The target was the STAS/SEC14 domain-containing protein from Paraglaciecola.

Target sequence: MSRFPTHGSVELDIEENILLVEGCGPWNLESVVEAELEVVPLLKQLSVGPWGALVALRGDPIYVPDAAVFMSKVIREQKMLGRVASALIIEHSATPEFSKRHLGQIYDDAGERYRFFPNKEQAKWWLIQQIIHASR

Starting binder sequence: NPNEIEVTPEVARLIDELIREMRRAIELLEGFPDLQRVARNILALYGPELFKGARAHFKVVQNFYDELDERVDDPEIKRVIKRIQRILDEILN

In silico complex, binder last:
Amino acid sequence: MSRFPTHGSVELDIEENILLVEGCGPWNLESVVEAELEVVPLLKQLSVGPWGALVALRGDPIYVPDAAVFMSKVIREQKMLGRVASALIIEHSATPEFSKRHLGQIYDDAGERYRFFPNKEQAKWWLIQQIIHASR
Amino acid sequence: NPNEIEVTPEVARLIDELIREMRRAIELLEGFPDLQRVARNILALYGPELFKGARAHFKVVQNFYDELDERVDDPEIKRVIKRIQRILDEILN
Repeated sequence: MSRFPTHGSVELDIEENILLVEGCGPWNLESVVEAELEVVPLLKQLSVGPWGALVALRGDPIYVPDAAVFMSKVIREQKMLGRVASALIIEHSATPEFSKRHLGQIYDDAGERYRFFPNKEQAKWWLIQQIIHASR
Repeated sequence: NPNEIEVTPEVARLIDELIREMRRAIELLEGFPDLQRVARNILALYGPELFKGARAHFKVVQNFYDELDERVDDPEIKRVIKRIQRILDEILN
């Protein structure tokens, strides 16, 4: 089965109990599905306890409608595997308030705890506190 | 279903009008290339999906044009944005 063309980029890494996400939008469904497939082997390590996502986004951080629905679904499933919160940084957007509302709707639909930060240092500090509270 | 809008022939006509005004806004944004690019992306990604009647899709378009209204002062562009906002209000009310 041939893969559909992807649009946008997503890079994933792991730091202890934090999934590190770097994305450059906009994203179609194919790019989000590819990213989900890449996260699957990381879930074994993350799912040993509470974990969170540190998400840095740039470009025009916009998901097409079916990709947005898929993202909400994936996050809901990951919450069943110990995902507790997302800390988000919009590193670049021509329309930052729109981007926050767009991303917020996806996370709200997923039932995810989330917050936007101006930099990774503040985002990571907050995220670690969420993980610690969930460990208790 | 509170998350959906019945796409009657009247609503479909309003969606057609909305798309025409969005194209007009894109044309007028030549002097604002970053905003024009986002406007093109919103139309390309969400325009056809509006006919499915999901409130969330109309809200994406509304949120974008509300921010555009804040960022642009050109009277001709503002008139198109206000028409877009009025059509969206009629669909979403």

All structures and binding outcomes here are computed predictions, with no laboratory measurement behind them.

Following F64E in round 1, the complex showed severely impaired predicted binding relative to the starting design, which remained the incumbent. F64, on binder helix 3, had rested against target T95 and F98; with glutamate, no reliable binding arrangement emerged. Burying a charge against an aromatic ring was probably costly.

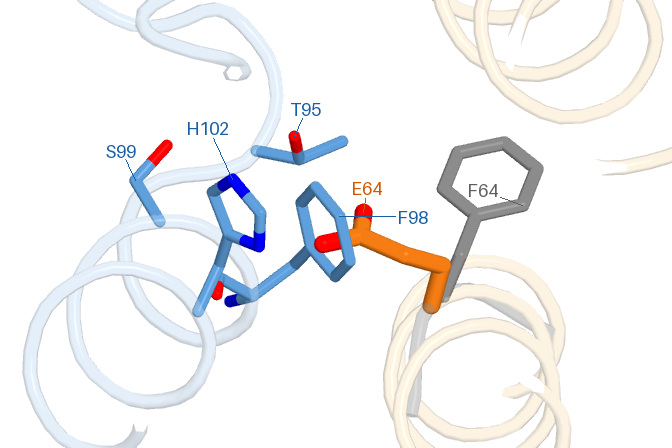
F64E laid onto the earlier pose, with the old side chain gray, the new one orange and target T95, F98, S99 and H102 blue. Throughout, dashed lines are the polar contacts of just the one model drawn; some don't hold up in repeat predictions, and the text doesn't count them.

In round 2, the N63Y form of the binder was predicted to grip the target far more tightly. This helix 3 asparagine had touched only target R101. Tyrosine kept that contact, reached F98 and hydrogen-bonded to Q105, suggesting that a broad ring covered this target helix better. Elsewhere, binder V38 met target T95, while binder I42 left target I62. The variant became the incumbent.

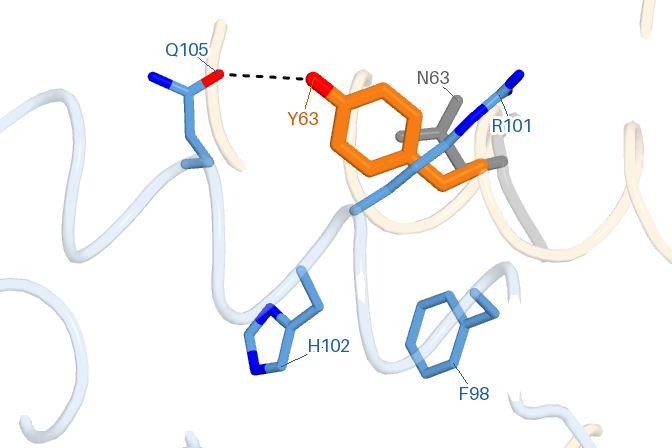
N63Y beside target F98, R101, H102 and Q105.

The binder bearing L45F/Y46L, in round 3, fell far short of the incumbent in predicted binding. On binder helix 2, F45 added target P26 to the existing V64 contact. L46 kept target P65 but lost V64 and the hydrogen bond to the backbone of target Y63, which a leucine side chain cannot make. The bond from binder N41 to target D60 also disappeared. Neither substitution could be blamed alone.

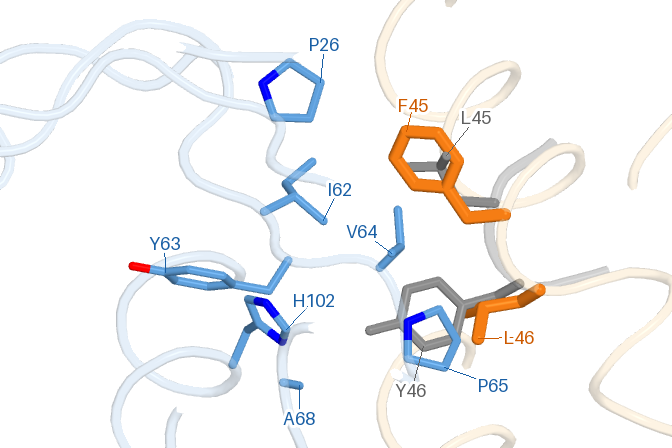
L45F/Y46L with target P26, Y63, V64 and P65.

What F64I did in round 4 was sharply reduce predicted binding. Isoleucine still touched target T95 and F98, although binder R71 lost its hydrogen bond to the backbone of target A94. Hydrophobicity alone seemed insufficient: a shorter, branched side chain may not fill the space of a flat ring.

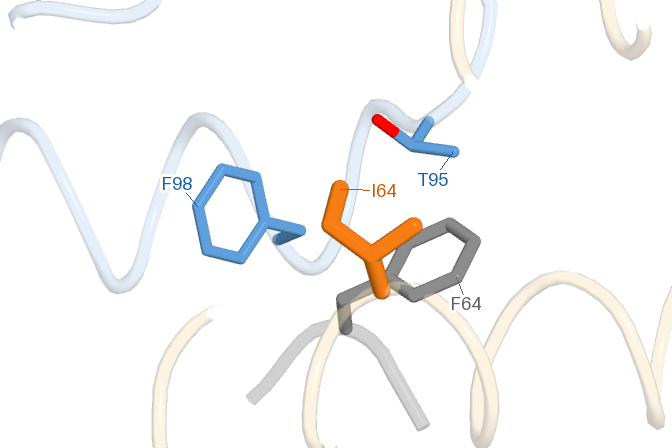
F64I next to target T95 and F98.

After E67Y in round 5, modelled binding was greatly impaired. E67, on binder helix 3, had lain against target T95 and E97 and hydrogen-bonded to the backbone of E97 and F98. The tyrosine variant could not be placed with confidence. Backbone NH groups exposed at the start of a helix suit a carboxylate, which probably explained the preference for glutamate.

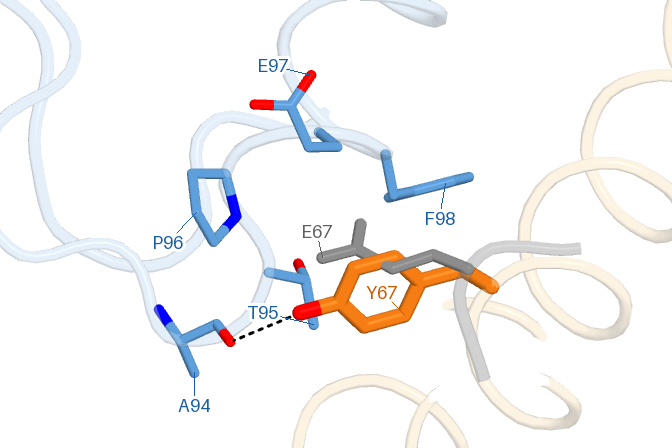
E67Y near target T95, P96, E97 and F98.

The E49A form in round 6 was computed to hold the target about as tightly as the incumbent, and was not kept. Both side chains touched target P65 from binder helix 2, so the carboxylate apparently contributed little.

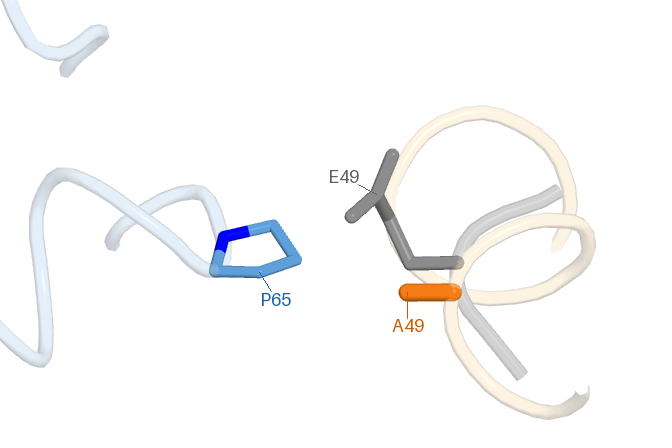
E49A alongside target P65.

In round 7, the binder bearing R71F was predicted to underperform the incumbent by a wide margin. The helix 3 arginine had hydrogen-bonded to the backbone of target loop residue A94. Phenylalanine has no side-chain donor, which may be why this variant had no well-defined position on the target.

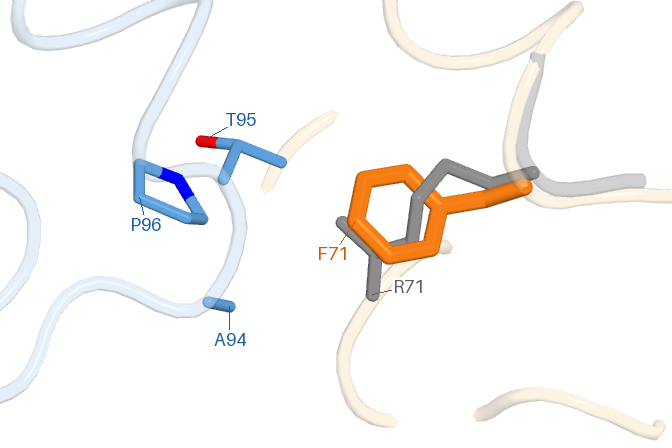
R71F superimposed on the earlier pose, with target A94, T95 and P96.

The effect of F51Y/H57N in round 8 was to boost predicted binding. Binder position 51, on helix 2, made no consistent target contact before or after, and position 57, on helix 3, touched target P65 either way. The gains lay at target Q105, which now hydrogen-bonded to the backbone of binder A56 and lay against binder Y63. Helix 3 may have settled differently, but the contacts did not reveal which substitution mattered. Both entered the incumbent.

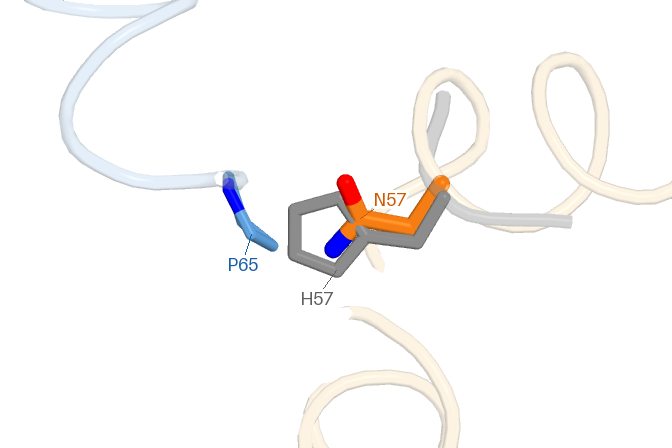
H57N beside target P65.

Following N41K in round 9, the complex showed improved predicted binding. In the incumbent, this helix 2 asparagine only grazed target loop residues P26 and D60. Lysine lay against both and formed a salt bridge with D60, so its length and positive charge plausibly suited this acidic spot. N41K was carried forward with N63Y and F51Y/H57N.

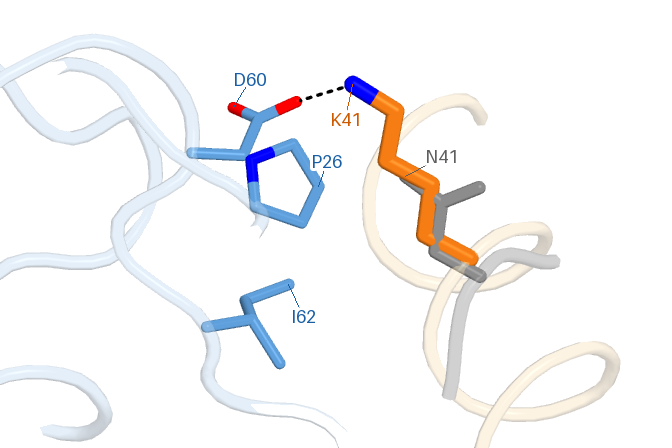
N41K with target P26, D60 and I62.

In round 10, the V38M/D66E form was expected to grip less tightly than the incumbent. On binder helix 2, V38 had only brushed the target, whereas methionine pressed against its D60, I62 and F98. On helix 3, E66 preserved the salt bridge from D66 to target R101. However, the incumbent's contacts from binder I42 to target I62 and binder Y63 to target Q105 were lost. Methionine may have crowded its neighbours, though its effect was not isolated.

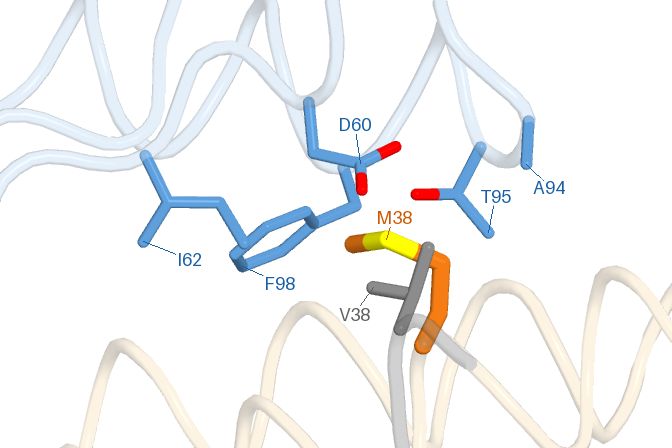
V38M among target D60, I62, A94, T95 and F98.

The binder carrying Y46M/D66L in round 11 greatly underperformed the incumbent in the predictions. M46 retained target P65 but gave up V64 and the backbone hydrogen bond to target Y63. L66 touched target R101 but could not form a salt bridge. Target Q105 also switched its hydrogen bond from binder A56 to binder Y63. Each substitution removed a polar interaction, and either or both could have caused the decline.

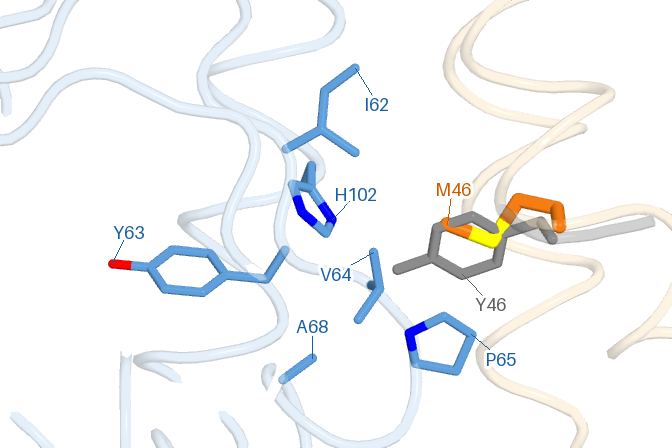
Y46M near target Y63, V64 and P65.

What Y63E did to the binder in round 12 was greatly weaken its computed binding. Glutamate stayed against target R101 but lost F98 and Q105. The salt bridge from binder D66 and the backbone hydrogen bond from binder A56 went too. A complementary charge near arginine apparently could not replace the ring's broad surface.

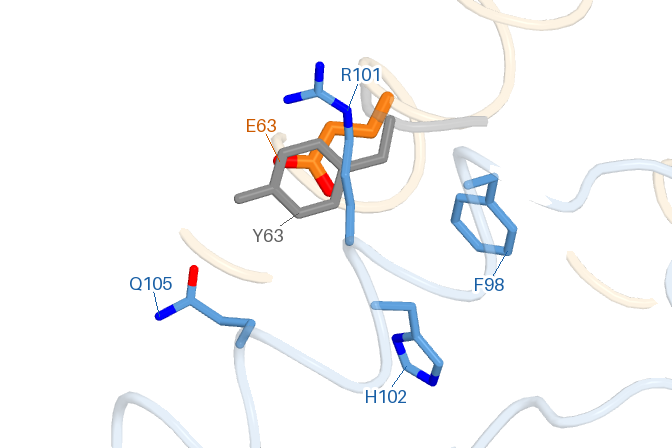
Binder Y63E with target F98, R101, H102 and Q105.

With E67K in round 13, the complex showed much poorer predicted binding. Glutamate had bonded to the backbone of target E97 and F98, whereas lysine yielded no dependable bound structure. A positive amine cannot accept those hydrogen bonds, and together with E67Y this pointed to a need for the carboxylate.

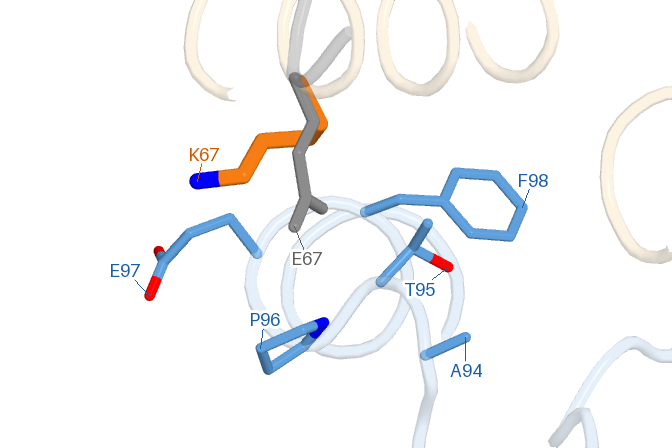
E67K overlaid on the earlier pose, with target T95, P96, E97 and F98.

The Y63F form of the binder, in round 14, was modelled as gripping about as tightly as the incumbent, so tyrosine stayed. Phenylalanine kept target F98, R101 and Q105 and also touched H102. Since removing the hydroxyl changed little, the ring probably supplied most of the benefit here.

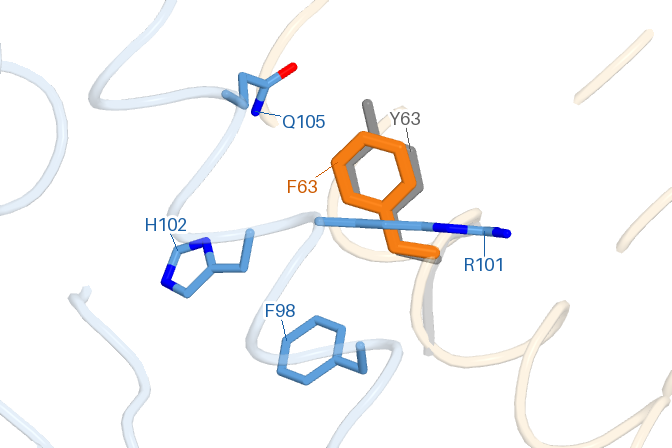
Binder Y63F beside target F98, R101, H102 and Q105.

In round 15, the binder bearing V60F trailed the incumbent badly in predicted binding. Valine, on helix 3, had touched target F98, and phenylalanine added I62 and H102. Yet binder K41 lost target P26, and binder I42 lost target I62. The larger ring may have wedged helix 2 away from its partners.

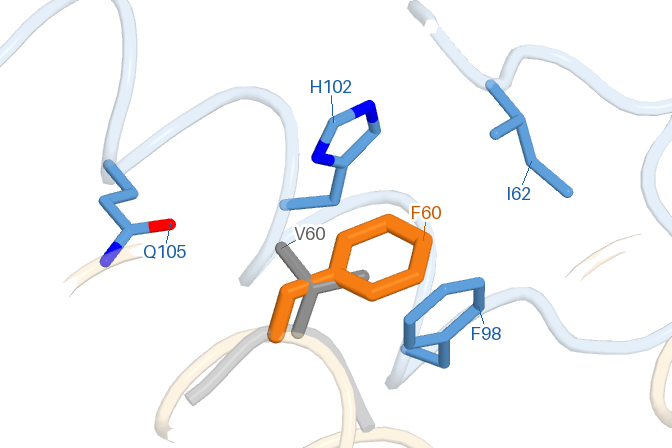
V60F among target I62, F98, H102 and Q105.

What F64I did in round 16, now on the updated incumbent, was again cut predicted binding steeply. Where phenylalanine had sat against target T95 and F98, isoleucine this time gave no trustworthy placement. The intervening substitutions evidently had not made the ring dispensable.

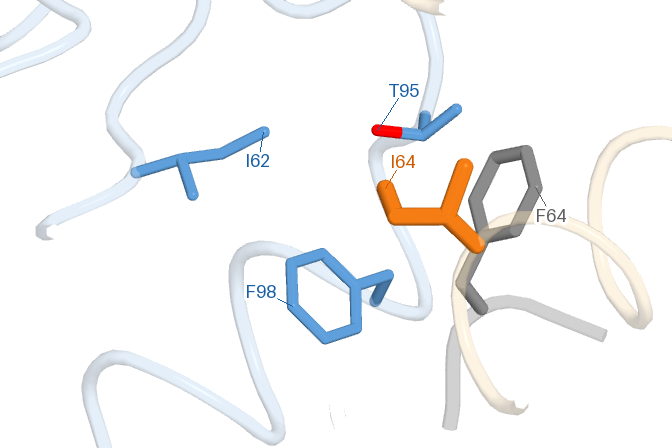
F64I with target I62, T95 and F98.

Following L35K/L45Y in round 17, the complex showed impaired computed binding. On binder helix 2, position 35 barely reached the target with either side chain. Y45 kept target V64 and added T6, P26 and I62, but binder N57 left target P65 and binder R71 lost its bond to target A94. The ring may have shifted the binder, or lysine may have disturbed its internal packing; the pair left this unresolved.

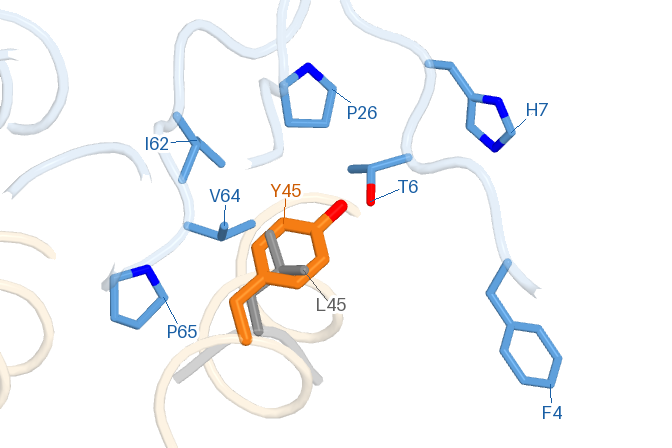
L45Y near target T6, P26, I62 and V64.

In round 18, the V38I/Y63S form of the binder was predicted to grip far less tightly. I38 made firmer contact with target T95 than valine had, but S63 only skimmed target F98 and R101 and no longer reached Q105. As with Y63E, the polar links from binder A56 and D66 vanished. Losing the ring was the likelier cause, although V38I was not tested alone.

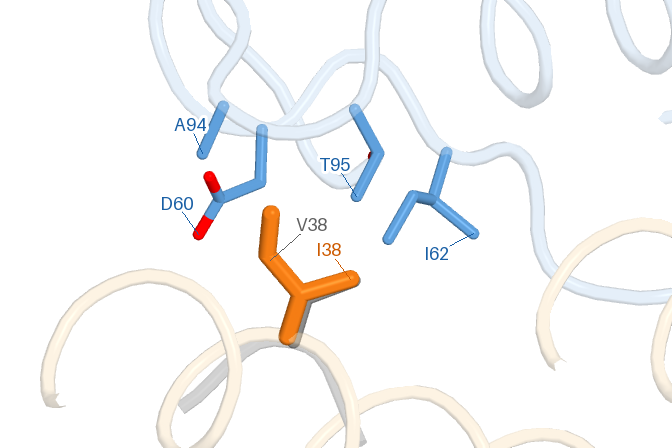
V38I beside target D60, I62, A94 and T95.

The best design overall was the incumbent from round 9, N41K/F51Y/H57N/N63Y, which had a confidently modelled interface and far better predicted binding than the start.

Final binder sequence: NPNEIEVTPEVARLIDELIREMRRAIELLEGFPDLQRVARKILALYGPELYKGARANFKVVQYFYDELDERVDDPEIKRVIKRIQRILDEILN

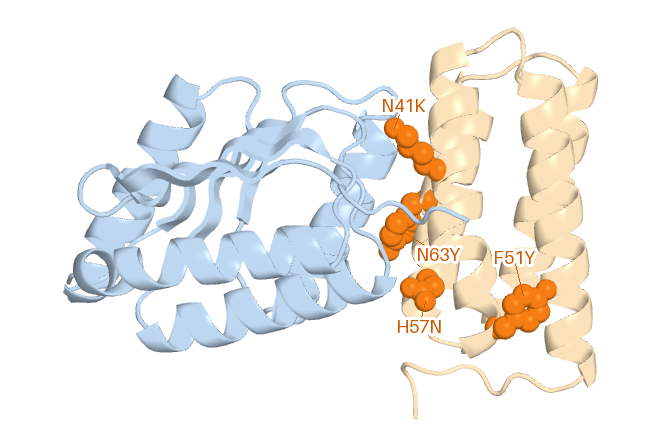
The whole final complex, with the target pale blue, the binder pale orange and the side chains that differ from the start as orange spheres.

Taken together, the predictions favored hydrophobic packing around target F98, bordered by well-placed polar groups. On binder helix 3, that meant phenylalanine at 64, tyrosine or phenylalanine at 63, and compact valine at 60. They also favored glutamate at 67 for the backbone of target E97 and F98, and arginine at 71 for that of target A94. An acid at binder 66 paired with target R101, though its contribution was never isolated, and F51Y/H57N was supported only as a pair.

On binder helix 2, the predictions favored lysine at 41, joining R37 at target D60. Tyrosine at 46, bonded to the backbone of target Y63, and leucine at 45 appeared worth keeping on the evidence of paired substitutions, while position 49 tolerated alanine. The changes to avoid were removing the rings at binder 63 and 64, replacing side chains that bonded to the target backbone, and adding bulk at 60, and possibly at 38 or 45, where new contacts came at the expense of existing ones.